# A minibinder against a Claviceps LysM domain-containing protein

The binder covered a surface of strands and adjoining loops on a LysM domain-containing protein from Claviceps. This surface offered aromatic rings for packing, accessible backbone groups for hydrogen bonding and basic side chains for salt bridges.

Target sequence: MRFTALAVTAFAALAAAKRGCRHDHKHPGWGWYWVVQGDNLNAIAKDLGDDAKAIQDRNNIPDVYRMGYGFTIYVKCP

Starting binder, 93 residues: SLLEEGKRMLEEAKEIIFDFLKNGLKGESLETKLTILDFRKQNLKREIDDFLDYAKDENPDISDEEIEEVRKALYKLAENIIKEAKKWAKENQ

A model of the two together, with the target as the first chain:
Amino acid sequence: MRFTALAVTAFAALAAAKRGCRHDHKHPGWGWYWVVQGDNLNAIAKDLGDDAKAIQDRNNIPDVYRMGYGFTIYVKCP
Amino acid sequence: SLLEEGKRMLEEAKEIIFDFLKNGLKGESLETKLTILDFRKQNLKREIDDFLDYAKDENPDISDEEIEEVRKALYKLAENIIKEAKKWAKENQ
């Protein structure tokens, strides 16, 4: 899987270390998750202590079954 | 330079967006494609913001003025990427 230059600098460490999130230093307890191929919101929510419907609404995801990959979502990031 | 790093980030994002548009959304309605592309536009802008926040954290000597100049340039590039993708989607119905 190839990651973007941003993934190499900011988000690559999250992808390389495991499917974790990068903390938003401006909002403690929140962060960014890089969506990879094969992800779904239910699994992401379970892993991060978030809620799939909340993630969808917060990120304006129009169709969870056509979500795609290779982008960042704002999530709870303990 | 900061601008050139951001441009490389967006070029890789463009490749992923077009791959998904052409292959992942094959057979979907134009309305669906345009809706997904609007979502990707807002995501690109958020990724630009995160890139710049990270850059400022790593080098606090970068002026706020340079950060805002780069933000505007990258926002424009992101909007152009999505405009190009929407044009392709309309032309390849």
């Amino acid at each position: 899987m190839r990651f973007t230059a941003l993934a190499v600098t900011a988000f690559a460490a999250l992808a390389a270390a495991k499917r974790g999130c990068r903390h938003d230093h401006k909002h403690p307890g929140w962060g960014w998750y890089w969506v990879v191929q094969g992800d779904n919101l239910n699994a992401i929510a379970k892993d991060l202590g978030d809620d799939a419907k909340a993630i969808q609404d917060r990120n304006n995801i129009p169709d969870v079954y056509r979500m795609g990959y290779g982008f960042t979502i704002y999530v709870k990031c303990p | 330079s900061l601008l050139e790093e951001g441009k490389r980030m967006l070029e890789e994002a463009k490749e992923i967006i077009f791959d998904f548009l052409k292959n992942g959304l094959k057979g979907e309605s134009l309305e669906t494609k345009l809706t997904i592309l609007d979502f990707r536009k807002q995501n690109l802008k958020r990724e630009i913001d995160d890139f710049l926040d990270y850059a400022k954290d790593e080098n606090p000597d970068i002026s706020d003025e340079e950060i805002e100049e780069v933000r505007k340039a990258l926002y424009k590039l992101a909007e152009n990427i999505i405009k190009e993708a929407k044009k392709w989607a309309k032309e390849n119905q």

All structures and binding effects described here came from computation, not measurement.

The binder's first helix lay against the target stretch from Arg66 to Gly70, while its second helix passed over target Pro62, Phe71, Thr72 and Trp32. Each round made substitutions in the reference, the best binder up to that point, and only an improved variant replaced it.

## Round 1: R40E

In mutant R40E, predicted target binding was diminished. Binder Arg40 had hydrogen-bonded to the backbone of target Tyr69 and Gly70 and rested against Phe71, whereas the variant could not be placed reliably. Glutamate is shorter and cannot donate hydrogen bonds to backbone carbonyls, which probably explained the loss.

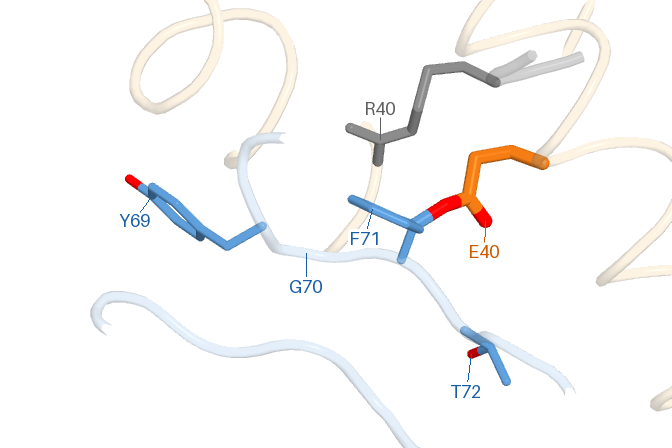
R40E beside target Tyr69, Gly70 and Phe71, with the old side chain gray, the new one orange and target residues blue. Only one of the repeated predictions is pictured each time, with dashes for its possible hydrogen bonds; the text counts only contacts that most of the models share.

## Round 2: E47P/D50R

After E47P/D50R, the computed affinity was lower. Binder Glu47 had hydrogen-bonded to target Thr72, and binder Asp50 to target Trp32. No dependable complex emerged. Proline would remove the glutamate's bonds and might distort the second helix, but its effect could not be separated from that of arginine.

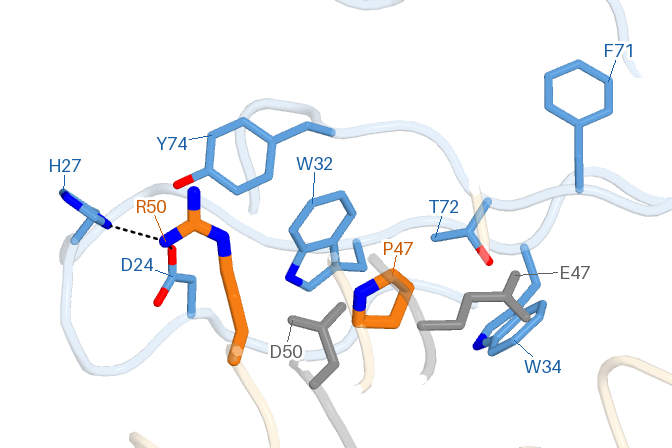
E47P and D50R with target residues including Trp32, Trp34 and Thr72.

## Round 3: I36M/R46M

With I36M/R46M, modelled binding improved over the reference, and both substitutions were kept. Binder residue 36 shifted its contact from target Arg66 to Pro62, while binder residue 46 exchanged a hydrogen bond to the backbone of target Thr72 for packing against that residue. Flexible methionine may have fitted these surfaces better, although neither substitution was tested alone.

Elsewhere, binder Asp50 gained a salt bridge to target Arg22, while binder Ile16 and Leu25 lost their packing against target Tyr69 and Arg66, respectively.

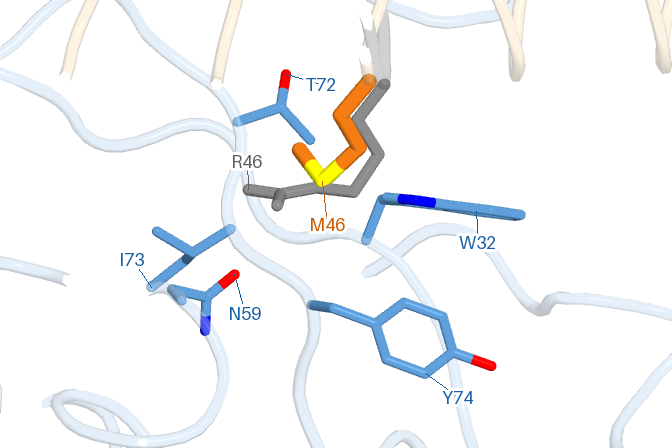
R46M near target Asn59, Thr72, Ile73 and Tyr74.

## Round 4: L25P/E58V

Mutant L25P/E58V had greatly diminished predicted binding. Binder Leu25 had only grazed target Arg66, and binder Glu58 had no lasting partner, so direct contacts explained little. The variant's position on the target was uncertain; proline may have disturbed the binder's first helix.

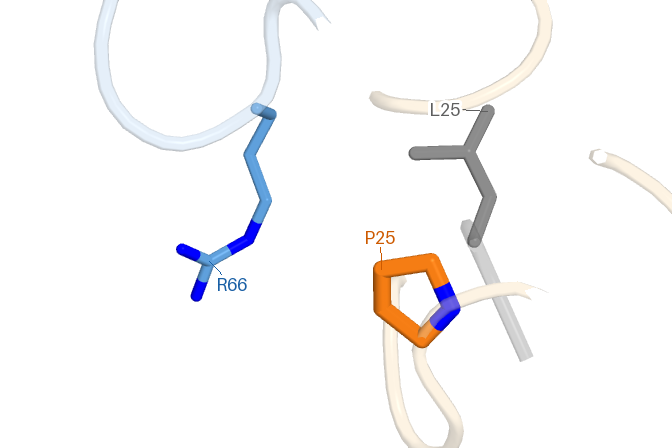
L25P near target Arg66, with the variant superimposed on the earlier design's pose.

## Round 5: R40I/Y54I

After R40I/Y54I, the expected affinity was much lower. In the reference, binder Arg40 bonded to the backbone of target Gly70 and lay against Phe71, while binder Tyr54 made no persistent contact. The variant lacked a reliable binding geometry. Isoleucine's side chain cannot hydrogen-bond, which made R40I the likelier cause.

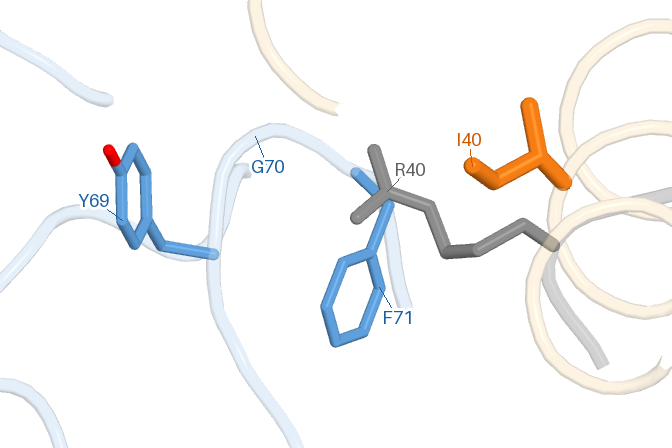
R40I opposite target Tyr69, Gly70 and Phe71.

## Round 6: F20Y/R40H

With F20Y/R40H, computed binding deteriorated sharply against the reference. Binder Phe20 had covered target Arg66, Met67 and Gly68, and the new contacts could not be established. Tyrosine's hydroxyl might have been awkward to bury there, and histidine probably fell short of the target backbone that binder Arg40 had reached. Either could have contributed.

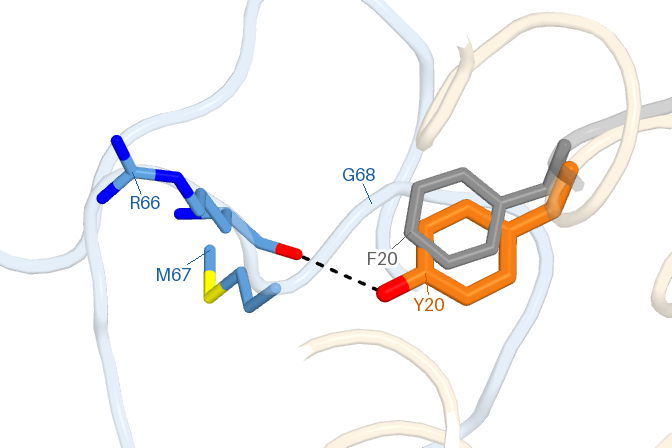
F20Y beside target Arg66, Met67 and Gly68.

## Round 7: I16V/M36K

In mutant I16V/M36K, predicted binding was strongly diminished. Binder Ile16 had touched target Trp34, and binder Met36 had met target Pro62. No trustworthy arrangement was found for the variant. Valine offered less nonpolar surface, while lysine would bring a positive charge to a packing site near target Arg66; both were plausible penalties.

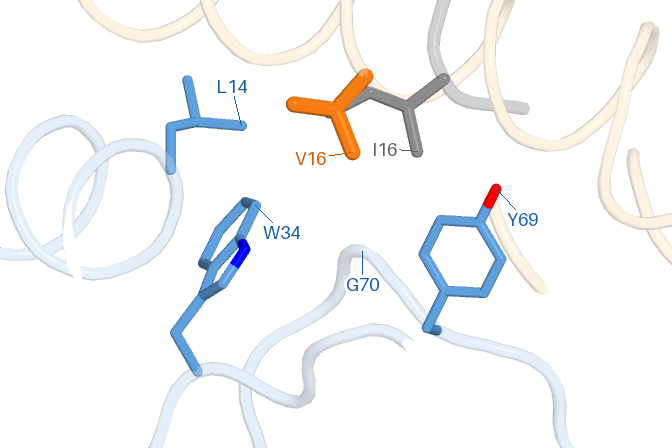
I16V among target Leu14, Trp34, Tyr69 and Gly70.

## Round 8: D19Y/M36D

After D19Y/M36D, the modelled affinity was far lower. Binder Asp19 had made only glancing contact with target Tyr69, whereas binder Met36 had sat against the ring of target Pro62. Short, charged aspartate seemed a poor partner for that ring, but with the complex unresolved, harm from the bulky tyrosine could not be excluded.

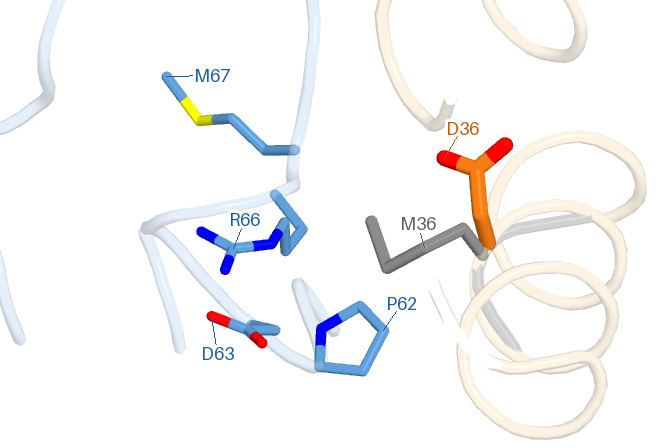
M36D near target Pro62, Asp63 and Arg66, with the variant overlaid on the earlier design's pose.

## Round 9: F39H/E58L

With F39H/E58L, predicted binding fell far below the reference. Binder Phe39 had nestled among target Asn60, Ile61, Pro62 and Phe71, while binder Glu58 had no stable contact. The variant could not be positioned with confidence. Histidine's smaller, more polar ring probably suited this largely nonpolar patch less well, although it was not tested alone.

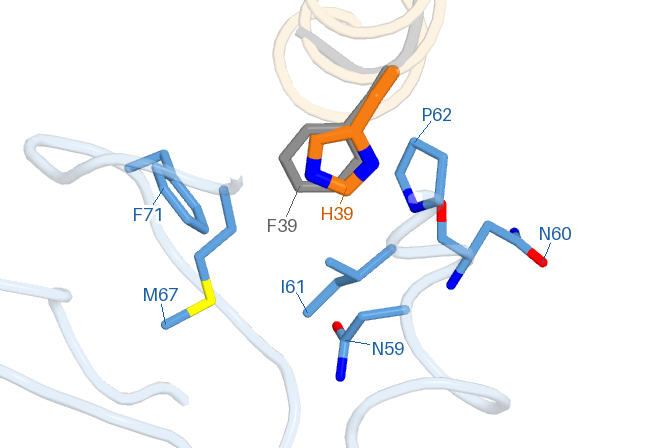
F39H among target Asn60, Ile61, Pro62 and Phe71, with the variant superimposed on the earlier design's pose.

## Round 10: E28D/D50I

Mutant E28D/D50I had greatly enhanced computed binding and became the reference. In the binder's loop, Asp28 retained the packing and salt bridge that Glu28 had made with target Arg66. Binder residue 50 gave up its salt bridge to target Arg22 but, as isoleucine, contacted target Phe11 as well as Trp32. Binder Leu25 and Tyr54 also settled against target Arg66 and Arg22, respectively. Nonpolar burial beside the aromatic rings was a plausible explanation, but the gain belonged to the pair.

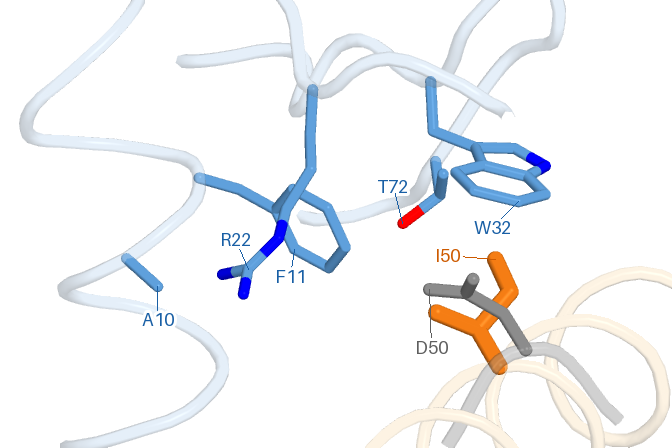
D50I with target residues including Phe11, Arg22 and Trp32.

## Round 11: L10Y/R40S

After L10Y/R40S, the predicted affinity was much lower. Binder Leu10 had no regular target partner, whereas binder Arg40 had bonded to the backbone of target Tyr69 and Gly70. No convincing complex was obtained. Serine was probably too short to replace those bonds, though tyrosine might also have disturbed the binder's fold.

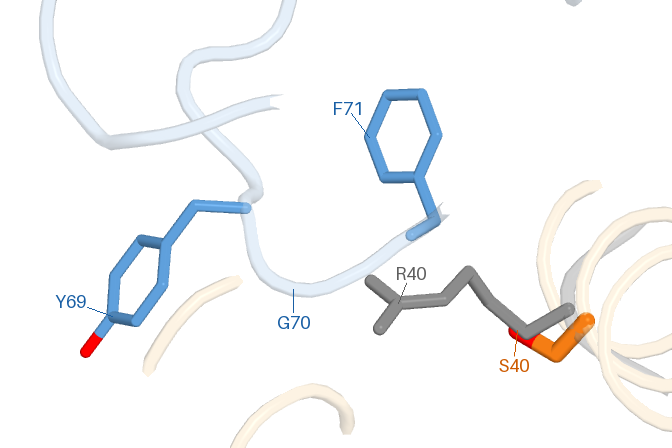
R40S facing target Tyr69, Gly70 and Phe71.

## Round 12: A13R

With A13R, modelled binding improved over the reference, and the substitution was carried forward. Ala13, in the binder's first helix, had made no sustained contact, but arginine reached target Trp34. Its long chain and flat, cationic tip are well suited to an indole ring, which may have accounted for the gain. Binder Arg40 also added a hydrogen bond to the backbone of target Met67, while binder Asp19 lost one to target Tyr69.

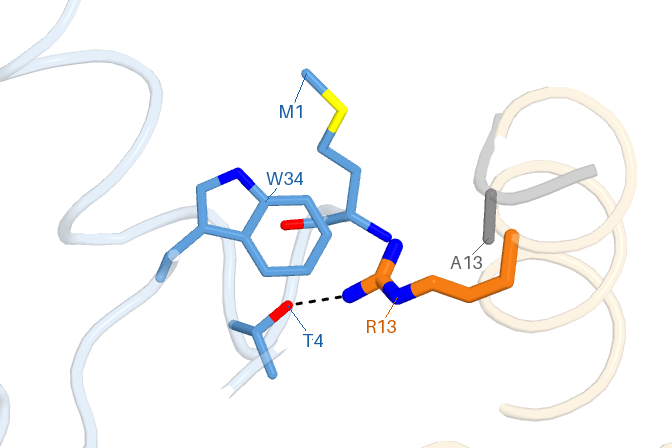
A13R near target Met1, Thr4 and Trp34.

## Round 13: D28E/M36I

In mutant D28E/M36I, expected binding was diminished. Either acid at binder position 28 formed the salt bridge to target Arg66. Binder Met36, however, had spanned target Pro62, Arg66 and Met67, and isoleucine merely brushed the first two, suggesting that reach mattered. Binder Arg40 lost its bond to target Met67, and renewed contacts from binder Ile16 and Asp19 to target Tyr69 evidently did not compensate.

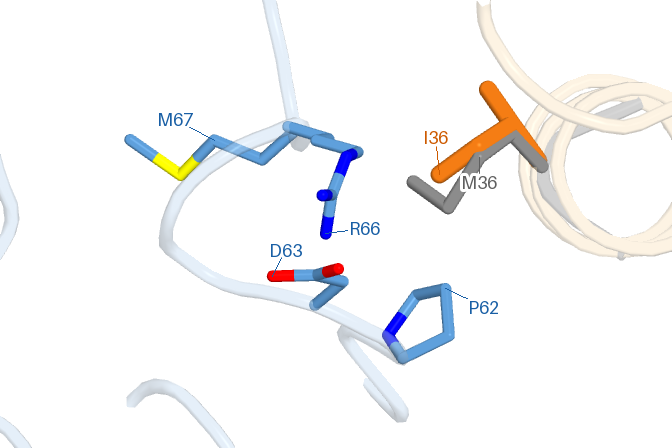
M36I beside target Pro62, Asp63, Arg66 and Met67.

## Round 14: R40M/I50W

After R40M/I50W, the computed affinity was far lower. Binder Arg40 had bonded to the backbone of target Met67, Tyr69 and Gly70, and binder Ile50 had leaned on target Trp32. The variant's placement remained doubtful. Methionine could not donate those hydrogen bonds, and tryptophan may have been too large for its site.

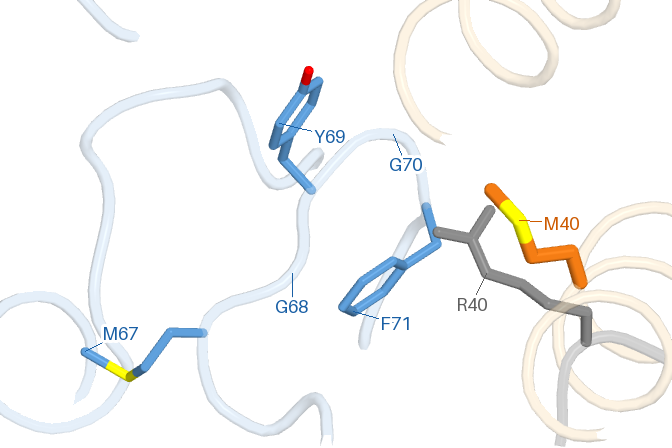
R40M alongside the target segment from Met67 to Phe71.

## Round 15: M36I/E47Q

With M36I/E47Q, predicted binding deteriorated relative to the reference. Binder Ile36 kept contact with target Arg66 but not Pro62 or Met67. Binder Gln47 still touched target Thr72, yet lacked glutamate's hydrogen bonds to its side chain and backbone. Either loss could have outweighed the contacts that binder Ile16 and Asp19 regained with target Tyr69.

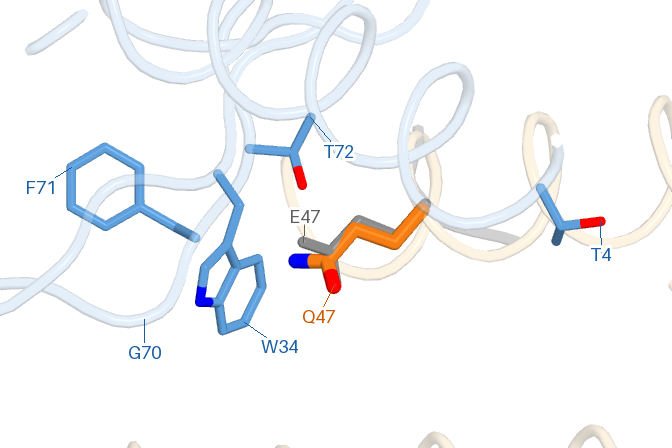
E47Q with target residues including Trp34, Phe71 and Thr72.

## Round 16: R13V

Mutant R13V had diminished modelled binding. Binder Arg13 had rested on target Trp34, whereas valine only skimmed Trp34 and Gly70. Like alanine, it appeared too short to engage the ring fully.

Neighbouring contacts shifted too. Binder Ile16 moved from target Trp34 to Tyr69, and binder Glu47 transferred its packing from target Thr72 to Trp34. Binder Asp19 regained its hydrogen bond to target Tyr69, while binder Arg40 lost its bond to target Met67.

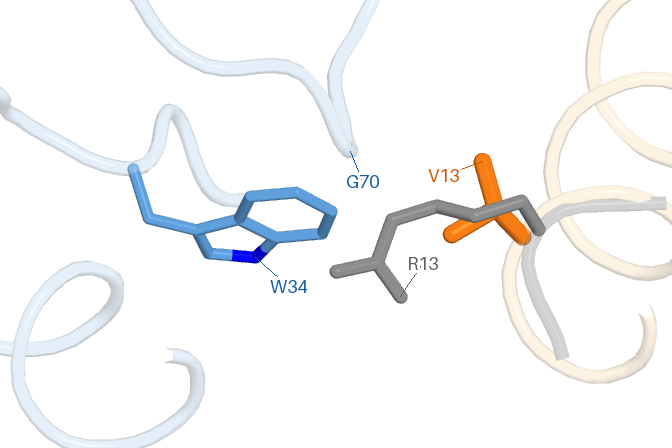
R13V near target Trp34 and Gly70, with the previous binder overlaid on the new pose.

## The resulting design

The best design was that of round 12, which carried A13R/E28D/I36M/R46M/D50I and was predicted to bind far better than the start.

Final sequence: SLLEEGKRMLEERKEIIFDFLKNGLKGDSLETKLTMLDFRKQNLKMEIDIFLDYAKDENPDISDEEIEEVRKALYKLAENIIKEAKKWAKENQ

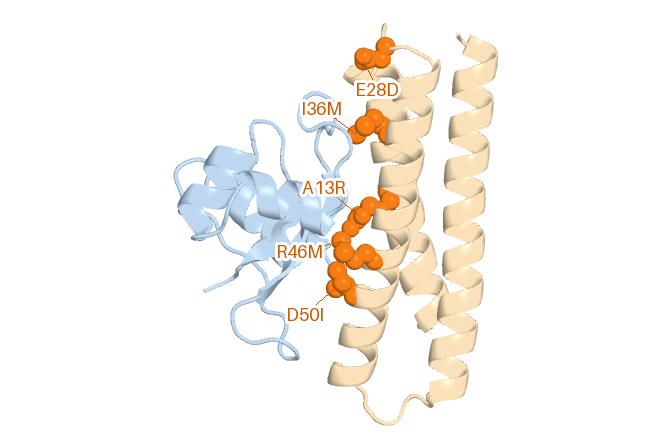
The whole final complex, with the target pale blue, the binder pale orange and side chains that differ from the start as orange spheres.

## What the target asked of a binder

At the centre of the interface, the predictions favoured binder Arg40, a long hydrogen-bond donor facing the backbone of target Met67, Tyr69 and Gly70. Every variant lacking it fared worse, although only R40E isolated the position. Single substitutions also supported arginine over alanine or valine at binder position 13, against target Trp34.

The other preferences rested on paired substitutions and were less certain. On the binder, they were phenylalanine at 39 and flexible, nonpolar methionine at 36, around target Pro62; glutamate at 47 and methionine at 46, against target Thr72; and a medium-sized hydrophobic residue at 50, beside target Trp32. The best binder also retained Ile16 and Phe20 for packing, and an acid at 28 opposite target Arg66.

The predictions disfavoured variants with proline in a binder helix, a charged or β-branched residue at binder position 36, a polar ring at 39, or arginine or tryptophan at 50.